A nanobody against a plasmid stabilization protein

The target, a plasmid stabilization protein from the Nitrospinae/Tectomicrobia group: MIPVIFHQDAEAELKEAIAYYERQRAGLGISFQTEVEEAVQLIQQNPRRFPRHHEFGLRGYQTKRFPYTIFYLELDEAAWIVAVAHQRRRPGYWAHRISM

The starting nanobody: QVQLQESGGGLVQPGGSLRLSCAASGLTSSIVPTGWFRQAPGKEREFVAMIISGSGYTDYADSVKGRFTISRDNGKNTVYLQMDSLKPEDTAVYYCAAKTIRRGGRITGNPKNSWGQGTQVTVSS

Modelled complex:
Amino acid sequence: MIPVIFHQDAEAELKEAIAYYERQRAGLGISFQTEVEEAVQLIQQNPRRFPRHHEFGLRGYQTKRFPYTIFYLELDEAAWIVAVAHQRRRPGYWAHRISM
Amino acid sequence: QVQLQESGGGLVQPGGSLRLSCAASGLTSSIVPTGWFRQAPGKEREFVAMIISGSGYTDYADSVKGRFTISRDNGKNTVYLQMDSLKPEDTAVYYCAAKTIRRGGRITGNPKNSWGQGTQVTVSS
Repeated sequence: MIPVIFHQDAEAELKEAIAYYERQRAGLGISFQTEVEEAVQLIQQNPRRFPRHHEFGLRGYQTKRFPYTIFYLELDEAAWIVAVAHQRRRPGYWAHRISM
Repeated sequence: QVQLQESGGGLVQPGGSLRLSCAASGLTSSIVPTGWFRQAPGKEREFVAMIISGSGYTDYADSVKGRFTISRDNGKNTVYLQMDSLKPEDTAVYYCAAKTIRRGGRITGNPKNSWGQGTQVTVSS
């Protein structure tokens, strides 16, 4: 299994979403966190597992119960989680995170 | 600590081609992303191109799209910039740059680029 690295803004998005859902209903934030953690483990086992978006080259996992996509890049020796993106956000709002 | 070594700069006529190389050494972490910047006299350093290791994602400044191609030799930790149809406006010192991600760590903030020493490209008739 390869290591996983979160961009600090992706980590912030994850924490914000967990807190939001827990405020909506006790245990809902934990359910979101669990789905994300399971997806991350799948990425660690096979970083090419999820489809690639041609224009940006990132791969995406769409959560099943929640309106979020986890965008990531496979690297030589790691997977880099770039965004935990709500589907209503402007597509590509996170693009600056992979720029130089 | 990553060390970057550029090569391939020189003098070329308009319309000519050059290929720059950037070799990375001292890797204790993953390199993401790697790219090229340039600085003409009296101007600010500007982005030229970048590539993300592993995925192969590339991005280019509008001024070089269709003329420059960035590529990577995965086995050699070397990134190339193929520069075709060179114009006098491309004259600059070209710098290789990379960001690194610590193995097992988190990216904290927006890590600064590591820079090479630069290689001069001069396009003149």

The site spanned the target's strand residues V4 to F6, L73 to L75 and W80, loop residues including F56 and G57, the helix bearing Q8 and E11, and the tail from H96 to M100. At the outset, the binder's CDR1 lay against the target's L75, W80 and M100, its CDR2 against F56, L73, S99 and M100, and its CDR3 against I5, W80 and M100. Positions are numbered sequentially along each chain, not by an antibody scheme.

All structures, and all judgments of whether binding rose, fell or held, were computed rather than measured. Each mutant was made from, and compared with, the working design, meaning the best sequence up to that point.

1. With the replacement of I to T at position 52, in CDR2, the mutant was predicted to match the working design as a binder. Threonine rested against the target's L73 as isoleucine had, suggesting that a smaller, more polar branched side chain could serve this contact. I52 was retained.

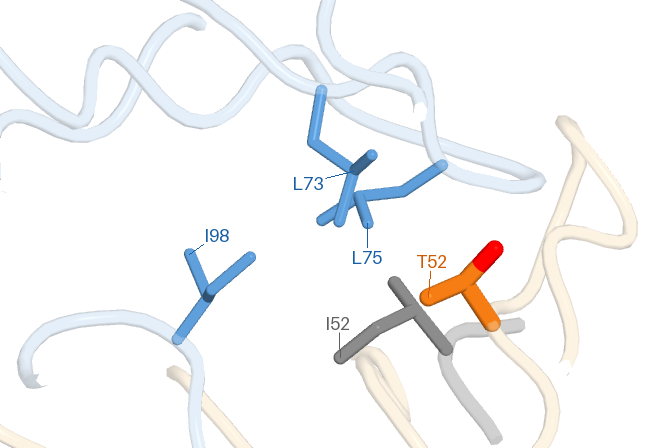
I to T at position 52 near the target's L73, L75 and I98, with the old side chain gray, the new one orange and target residues blue. These views use one predicted model apiece and draw its polar contacts as dashes; the text goes by what most predictions agree on, which may be fewer bonds.

2. The mutant with G to T at position 35, in CDR1, was no different from the working design in computed binding. Both residues only grazed the target's M100. Nearby, the binder's A97 picked up M100 while its P33 and M50 let go of it, and its M50 and S30 reached the target's F56 and L75, respectively. These shifts apparently balanced, and glycine stayed.

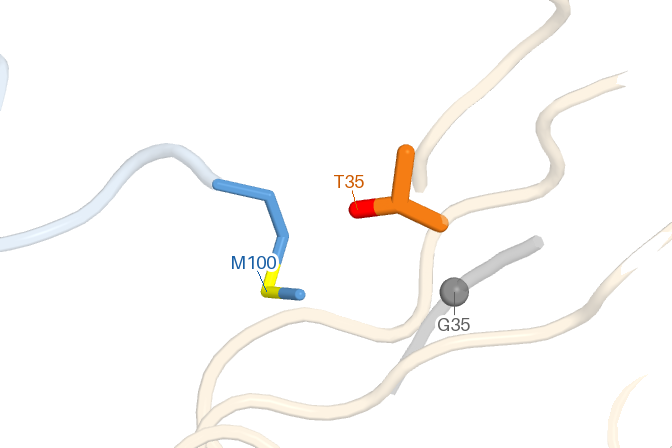
G to T at position 35, beside the target's M100.

3. The sequence containing K to A at position 99, in CDR3, was predicted to bind far more loosely. Lysine had lain against the target's M100, whereas the mutant could not be placed on the target with confidence. The hydrocarbon stem of lysine can cushion a methionine, and alanine probably lacked the reach. The replacement was dropped.

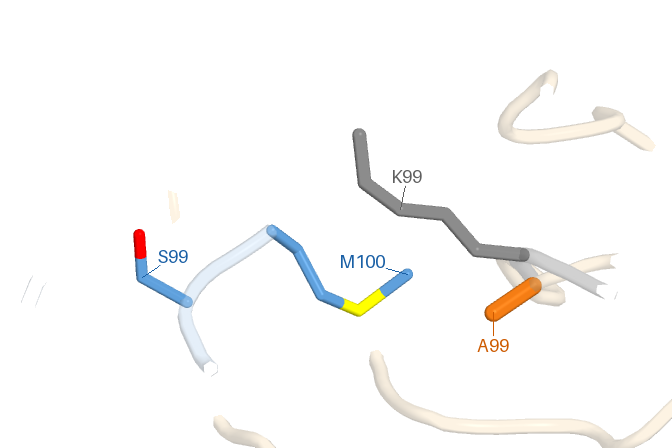
K to A at position 99, overlaid on the working design's pose, with the target's S99 and M100.

4. The mutant with K to V at position 99 was modelled as a far worse binder than the working design. Again no dependable complex emerged to show what became of the contact with the target's M100. Since a short hydrophobic side chain did not suffice, lysine's length, its charged tip or both seemed to matter, and it was kept.

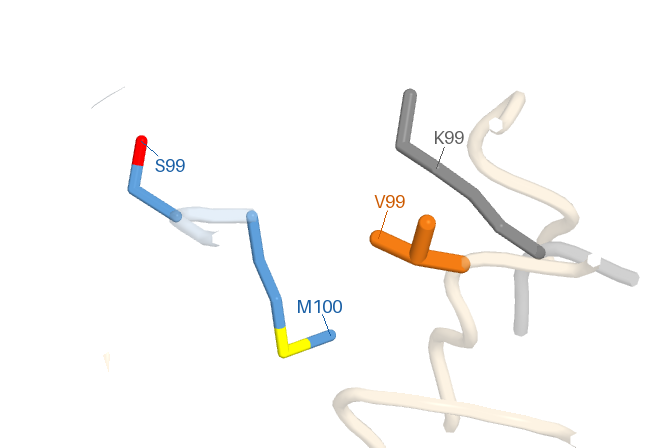
K to V at position 99, with the target's S99 and M100.

5. With S to K at position 55 in place, predicted binding was weaker than for the working design. This CDR2 serine had sat at the fringe of the target's R52, G57 and L73; the mutant's placement was uncertain. A long, positive side chain may have been crowded there or repelled by that arginine. Serine remained.

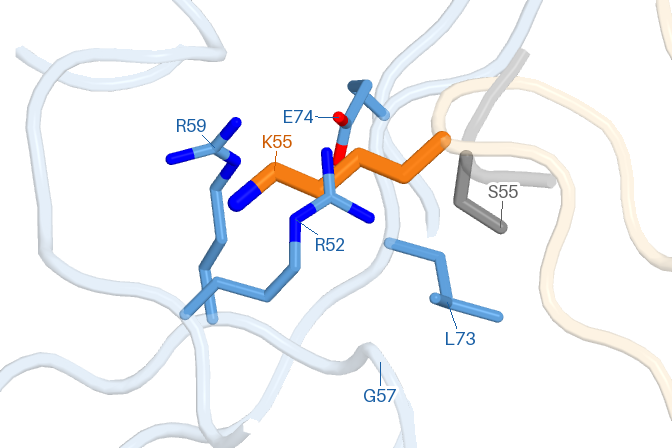
S to K at position 55, overlaid on the working design's pose, with the target's R52, G57, R59, L73 and E74.

6. Carrying R to D at position 103, in CDR3, the nanobody was expected to bind like the working design. Neither residue held a lasting contact with the target, which probably explains why even a charge reversal passed unnoticed. Arginine was left in place.

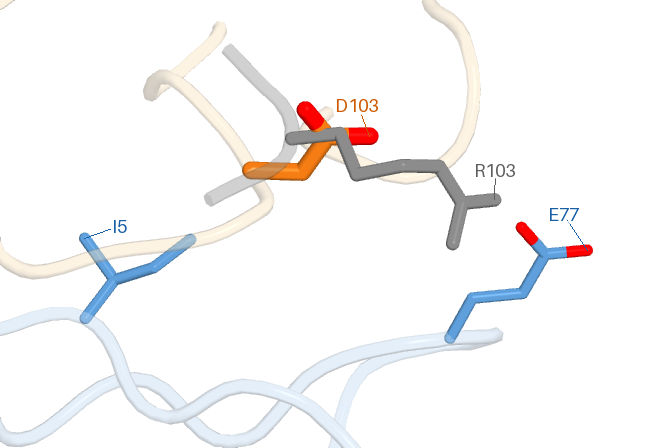
R to D at position 103, near the target's I5 and E77.

7. With S to E at position 53 and K to T at position 99, the mutant was predicted to fall far short of the working design. The binder's S53, in CDR2, had brushed the target's E74 and L75, and its K99 had met M100, but the mutant found no reliable binding arrangement. Glutamate may have been unwelcome beside an acidic residue, although losing lysine had been enough to cause such a fall before. Neither replacement was adopted.

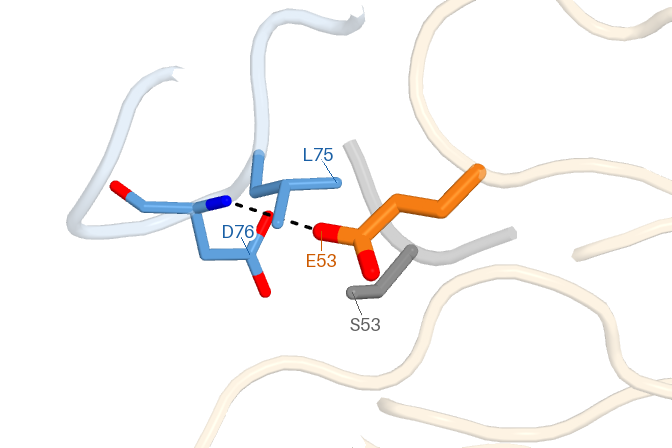
S to E at position 53, with the target's L75 and D76.

8. The mutant with V to I at position 32, in CDR1, was computed to be a stronger binder than the working design. Valine had touched the target's L75 and W80; isoleucine kept W80 and reached I98 instead of L75. The binder's S30 took over L75, and its R103 settled against the target's E77 and A78. The extra carbon plausibly helped span the hydrophobic surface between strand and tail. This mutant became the working design.

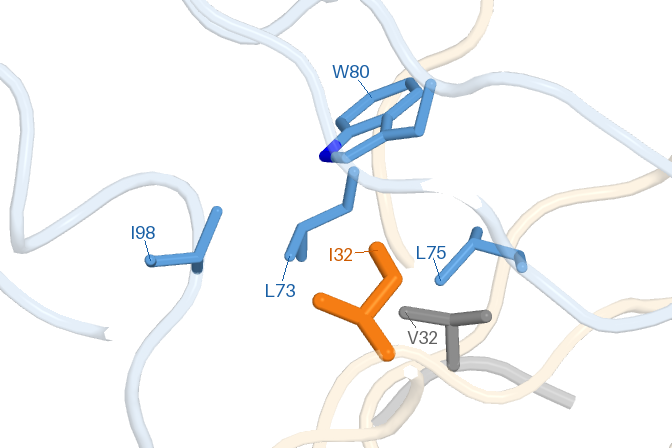
V to I at position 32, among the target's L73, L75, W80 and I98.

9. The sequence containing M to I at position 50 and Y to V at position 57 bound more loosely in the prediction. In CDR2, methionine had covered the target's S99 and M100, and tyrosine had leaned on its F56. No trustworthy complex was obtained for the mutant. Shorter, branched side chains may have supplied neither the flexible reach nor the aromatic face, but their effects could not be separated. Both were discarded.

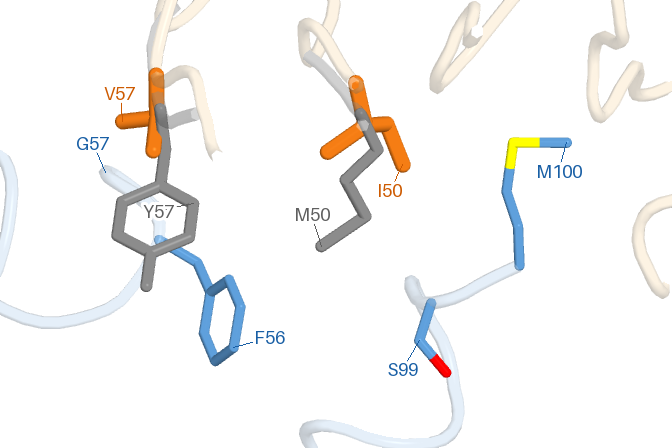
M to I at position 50 and Y to V at position 57, with the target's F56, G57, S99 and M100.

10. The mutant with T to V at position 108, in CDR3, was a better predicted binder than the working design. Threonine had lain against the target's Q8 and E11 and hydrogen-bonded to E11. Valine, similar in shape but without a hydroxyl, kept the packing and gave up the bond, while the binder's I52 lost touch with the target's F56. These contacts did not explain the gain. The replacement was carried forward.

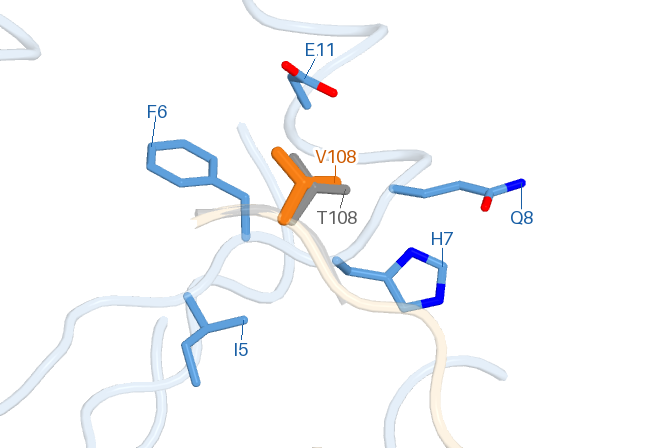
T to V at position 108, with the target's I5, F6, H7, Q8 and E11.

11. With G to E at position 35 and K to E at position 99 in place, modelled binding was far weaker than for the working design. Glycine had skirted the target's M100, and lysine had by now formed a hydrogen bond to the backbone of the target's S99. The mutant's position could not be established. Glutamate cannot donate such a bond, and the added negative charges may have suited the end of the target chain poorly. Neither could be blamed alone, and both were dropped.

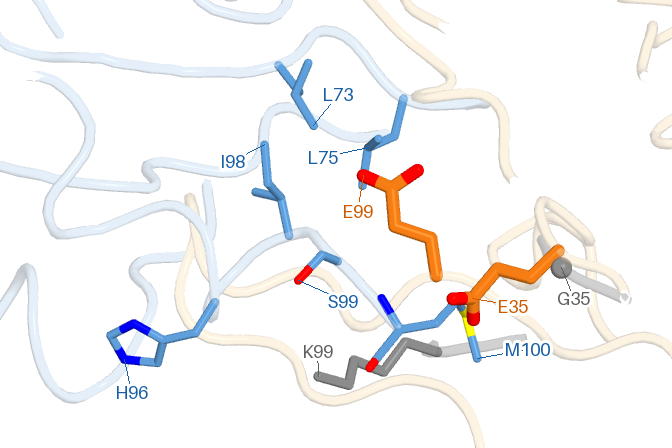
G to E at position 35 and K to E at position 99, overlaid on the working design's pose, with the target's L73, L75, H96, I98, S99 and M100.

12. Carrying P to T at position 33 and I to H at position 107, the nanobody was predicted to bind better than the working design. In CDR1, proline had rested on the target's I98, S99 and M100; threonine kept M100 and hydrogen-bonded to the backbone of I98. In CDR3, histidine preserved isoleucine's main-chain bond with the target's F6. The binder's M50 and I52 gained the target's F56 and its S29 gained E77, while its S30 lost L75 and D76 and its K99 lost the bond to S99. Threonine's new bond was a plausible contributor, but credit belonged to the pair, and both entered the working design.

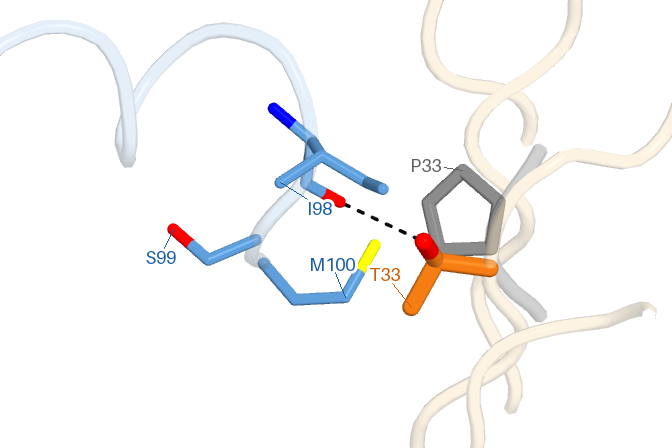
P to T at position 33, with the target's I98, S99 and M100.

13. With V to T at position 108, the mutant was expected to equal the working design. Valine had touched the target's Q8 and E11, whereas the restored threonine touched E11 without its former hydrogen bond. The earlier advantage of valine thus appeared to depend on the surrounding sequence, or to be less secure than it had seemed. Valine stayed.

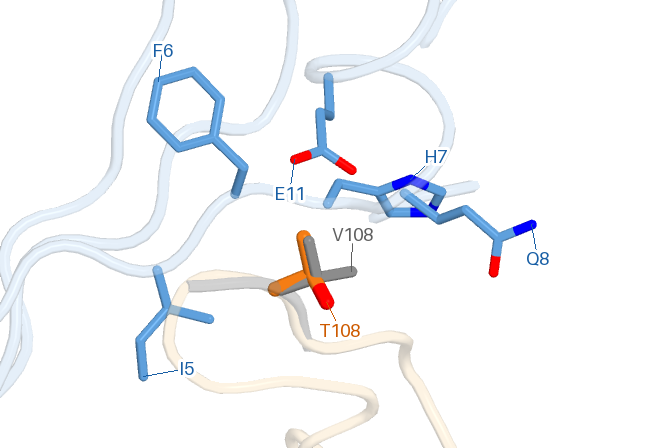
V to T at position 108, with the target's I5, F6, H7, Q8 and E11.

14. The mutant with T to A at position 33 and I to V at position 52 was a far weaker computed binder than the working design. Alanine lost the bond to the target's I98 backbone and scarcely reached M100. Valine kept the target's L73 but not F56 or I98. New contacts from the binder's I32 to L73 and its K99 to the S99 backbone did not compensate. Trimming both side chains probably loosened the hold on the tail, and the pair was rejected.

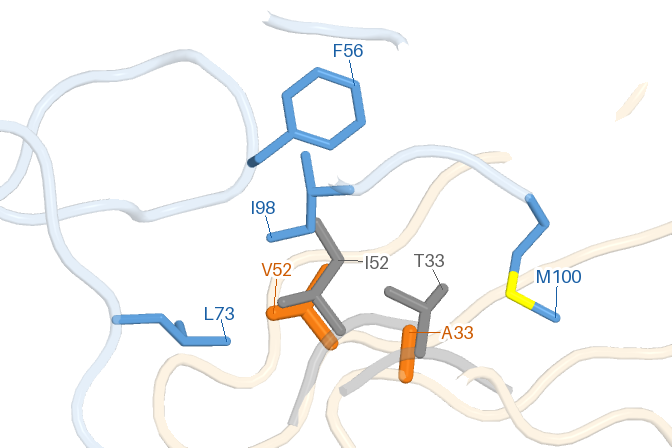
T to A at position 33 and I to V at position 52, with the target's F56, L73, I98 and M100.

15. The sequence containing T to F at position 33 was predicted to bind far more loosely. Phenylalanine lay across the target's I98, S99 and M100 but lacked threonine's hydrogen bond. The binder's I32 lost I98 and its M50 lost S99 and M100, despite fresh contacts with the target's G57, L75 and D76. Since proline had been tolerated without that bond, the bulky ring probably did harm by displacing its neighbors. Threonine was kept.

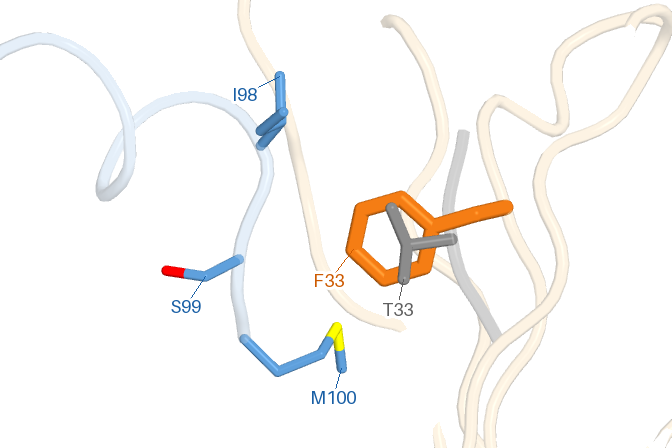
T to F at position 33, with the target's I98, S99 and M100.

16. The mutant with S to T at position 55 and H to V at position 107 was modelled as a far worse binder than the working design. Threonine preserved serine's bond to the target's F56 backbone and its contact with G57. Valine lost the main-chain bond with the target's F6 and only skimmed I5 and F6. The binder's I32 also lost the target's I98, while its R103 gained a salt bridge to E77. Disturbed backbone pairing was a likely cause, though neither replacement was tested alone. Both were set aside.

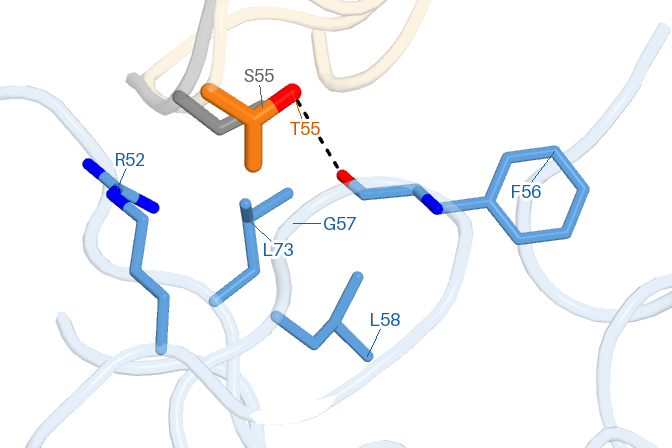
S to T at position 55, with the target's R52, F56, G57, L58 and L73.

17. With I to L at position 101, in CDR3, predicted binding was about the same as for the working design. Isoleucine had rested on the target's W80, and leucine reached I5 and L75 as well. The broader contact brought no evident benefit, suggesting that either aliphatic shape suited the tryptophan. Isoleucine remained.

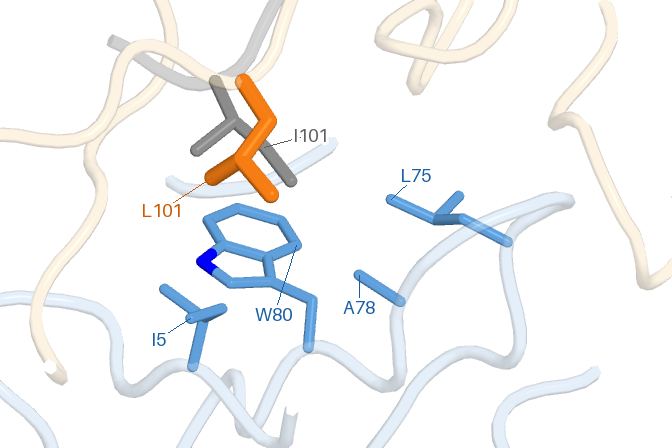
I to L at position 101, with the target's I5, L75, A78 and W80.

18. Carrying I to N at position 101, the nanobody was expected to bind worse than the working design. Asparagine still touched the target's W80, but its polar amide was presumably a poorer partner for this hydrophobic patch. The binder's I52 lost the target's I98 and its K99 lost M100, and a bond to the Q8 backbone passed from its N110 to its G109. The replacement was not kept.

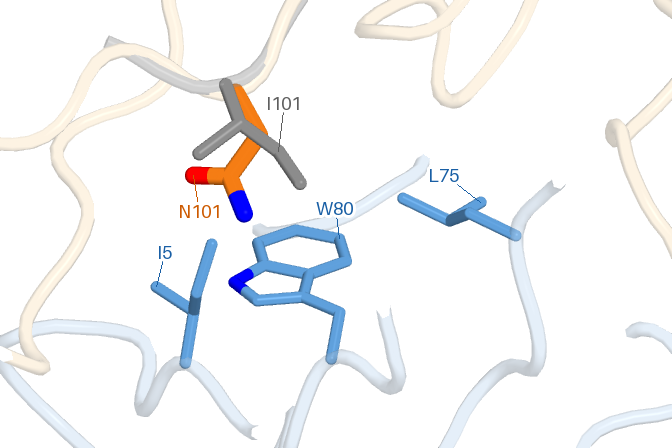
I to N at position 101, with the target's I5, L75 and W80.

The best design overall was mutant 12, which combined V to I at position 32, P to T at position 33, I to H at position 107 and T to V at position 108. It was predicted to bind far better than the starting nanobody, with a confidently modelled interface.

Its sequence: QVQLQESGGGLVQPGGSLRLSCAASGLTSSIITTGWFRQAPGKEREFVAMIISGSGYTDYADSVKGRFTISRDNGKNTVYLQMDSLKPEDTAVYYCAAKTIRRGGRHVGNPKNSWGQGTQVTVSS

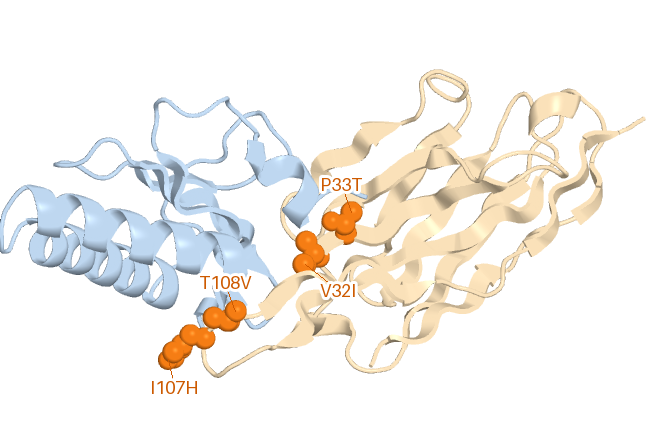
The whole final complex, with the target pale blue, the binder pale orange and side chains that differ from the start as orange spheres.

The predictions favored a binder that enclosed the target's tail, I98 to M100. This drew on lysine at binder position 99, a compact hydrogen-bonding threonine at 33, and packing from M50 and the framework's F37. They also favored aliphatic side chains over the target's hydrophobic patch: isoleucine at 32 between W80 and I98, isoleucine at 52 against F56, L73 and I98, and isoleucine or leucine at 101 on W80. The binder's Y57 and its small hydroxyl-bearing S55 met the target's F56 loop.

At the target's first strand, the favored design paired the main chain of binder H107 and G109 with F6, while its N110 bonded to Q8 and its P111 lay on H7 and W80. Valine and threonine both served at 108. The predictions went against every substitute tried for K99, a large ring at 33, lysine at 55 and a polar amide at 101. They also disfavored shortening 33 and 52 together, short branched residues at both 50 and 57, and threonine at 55 combined with valine at 107.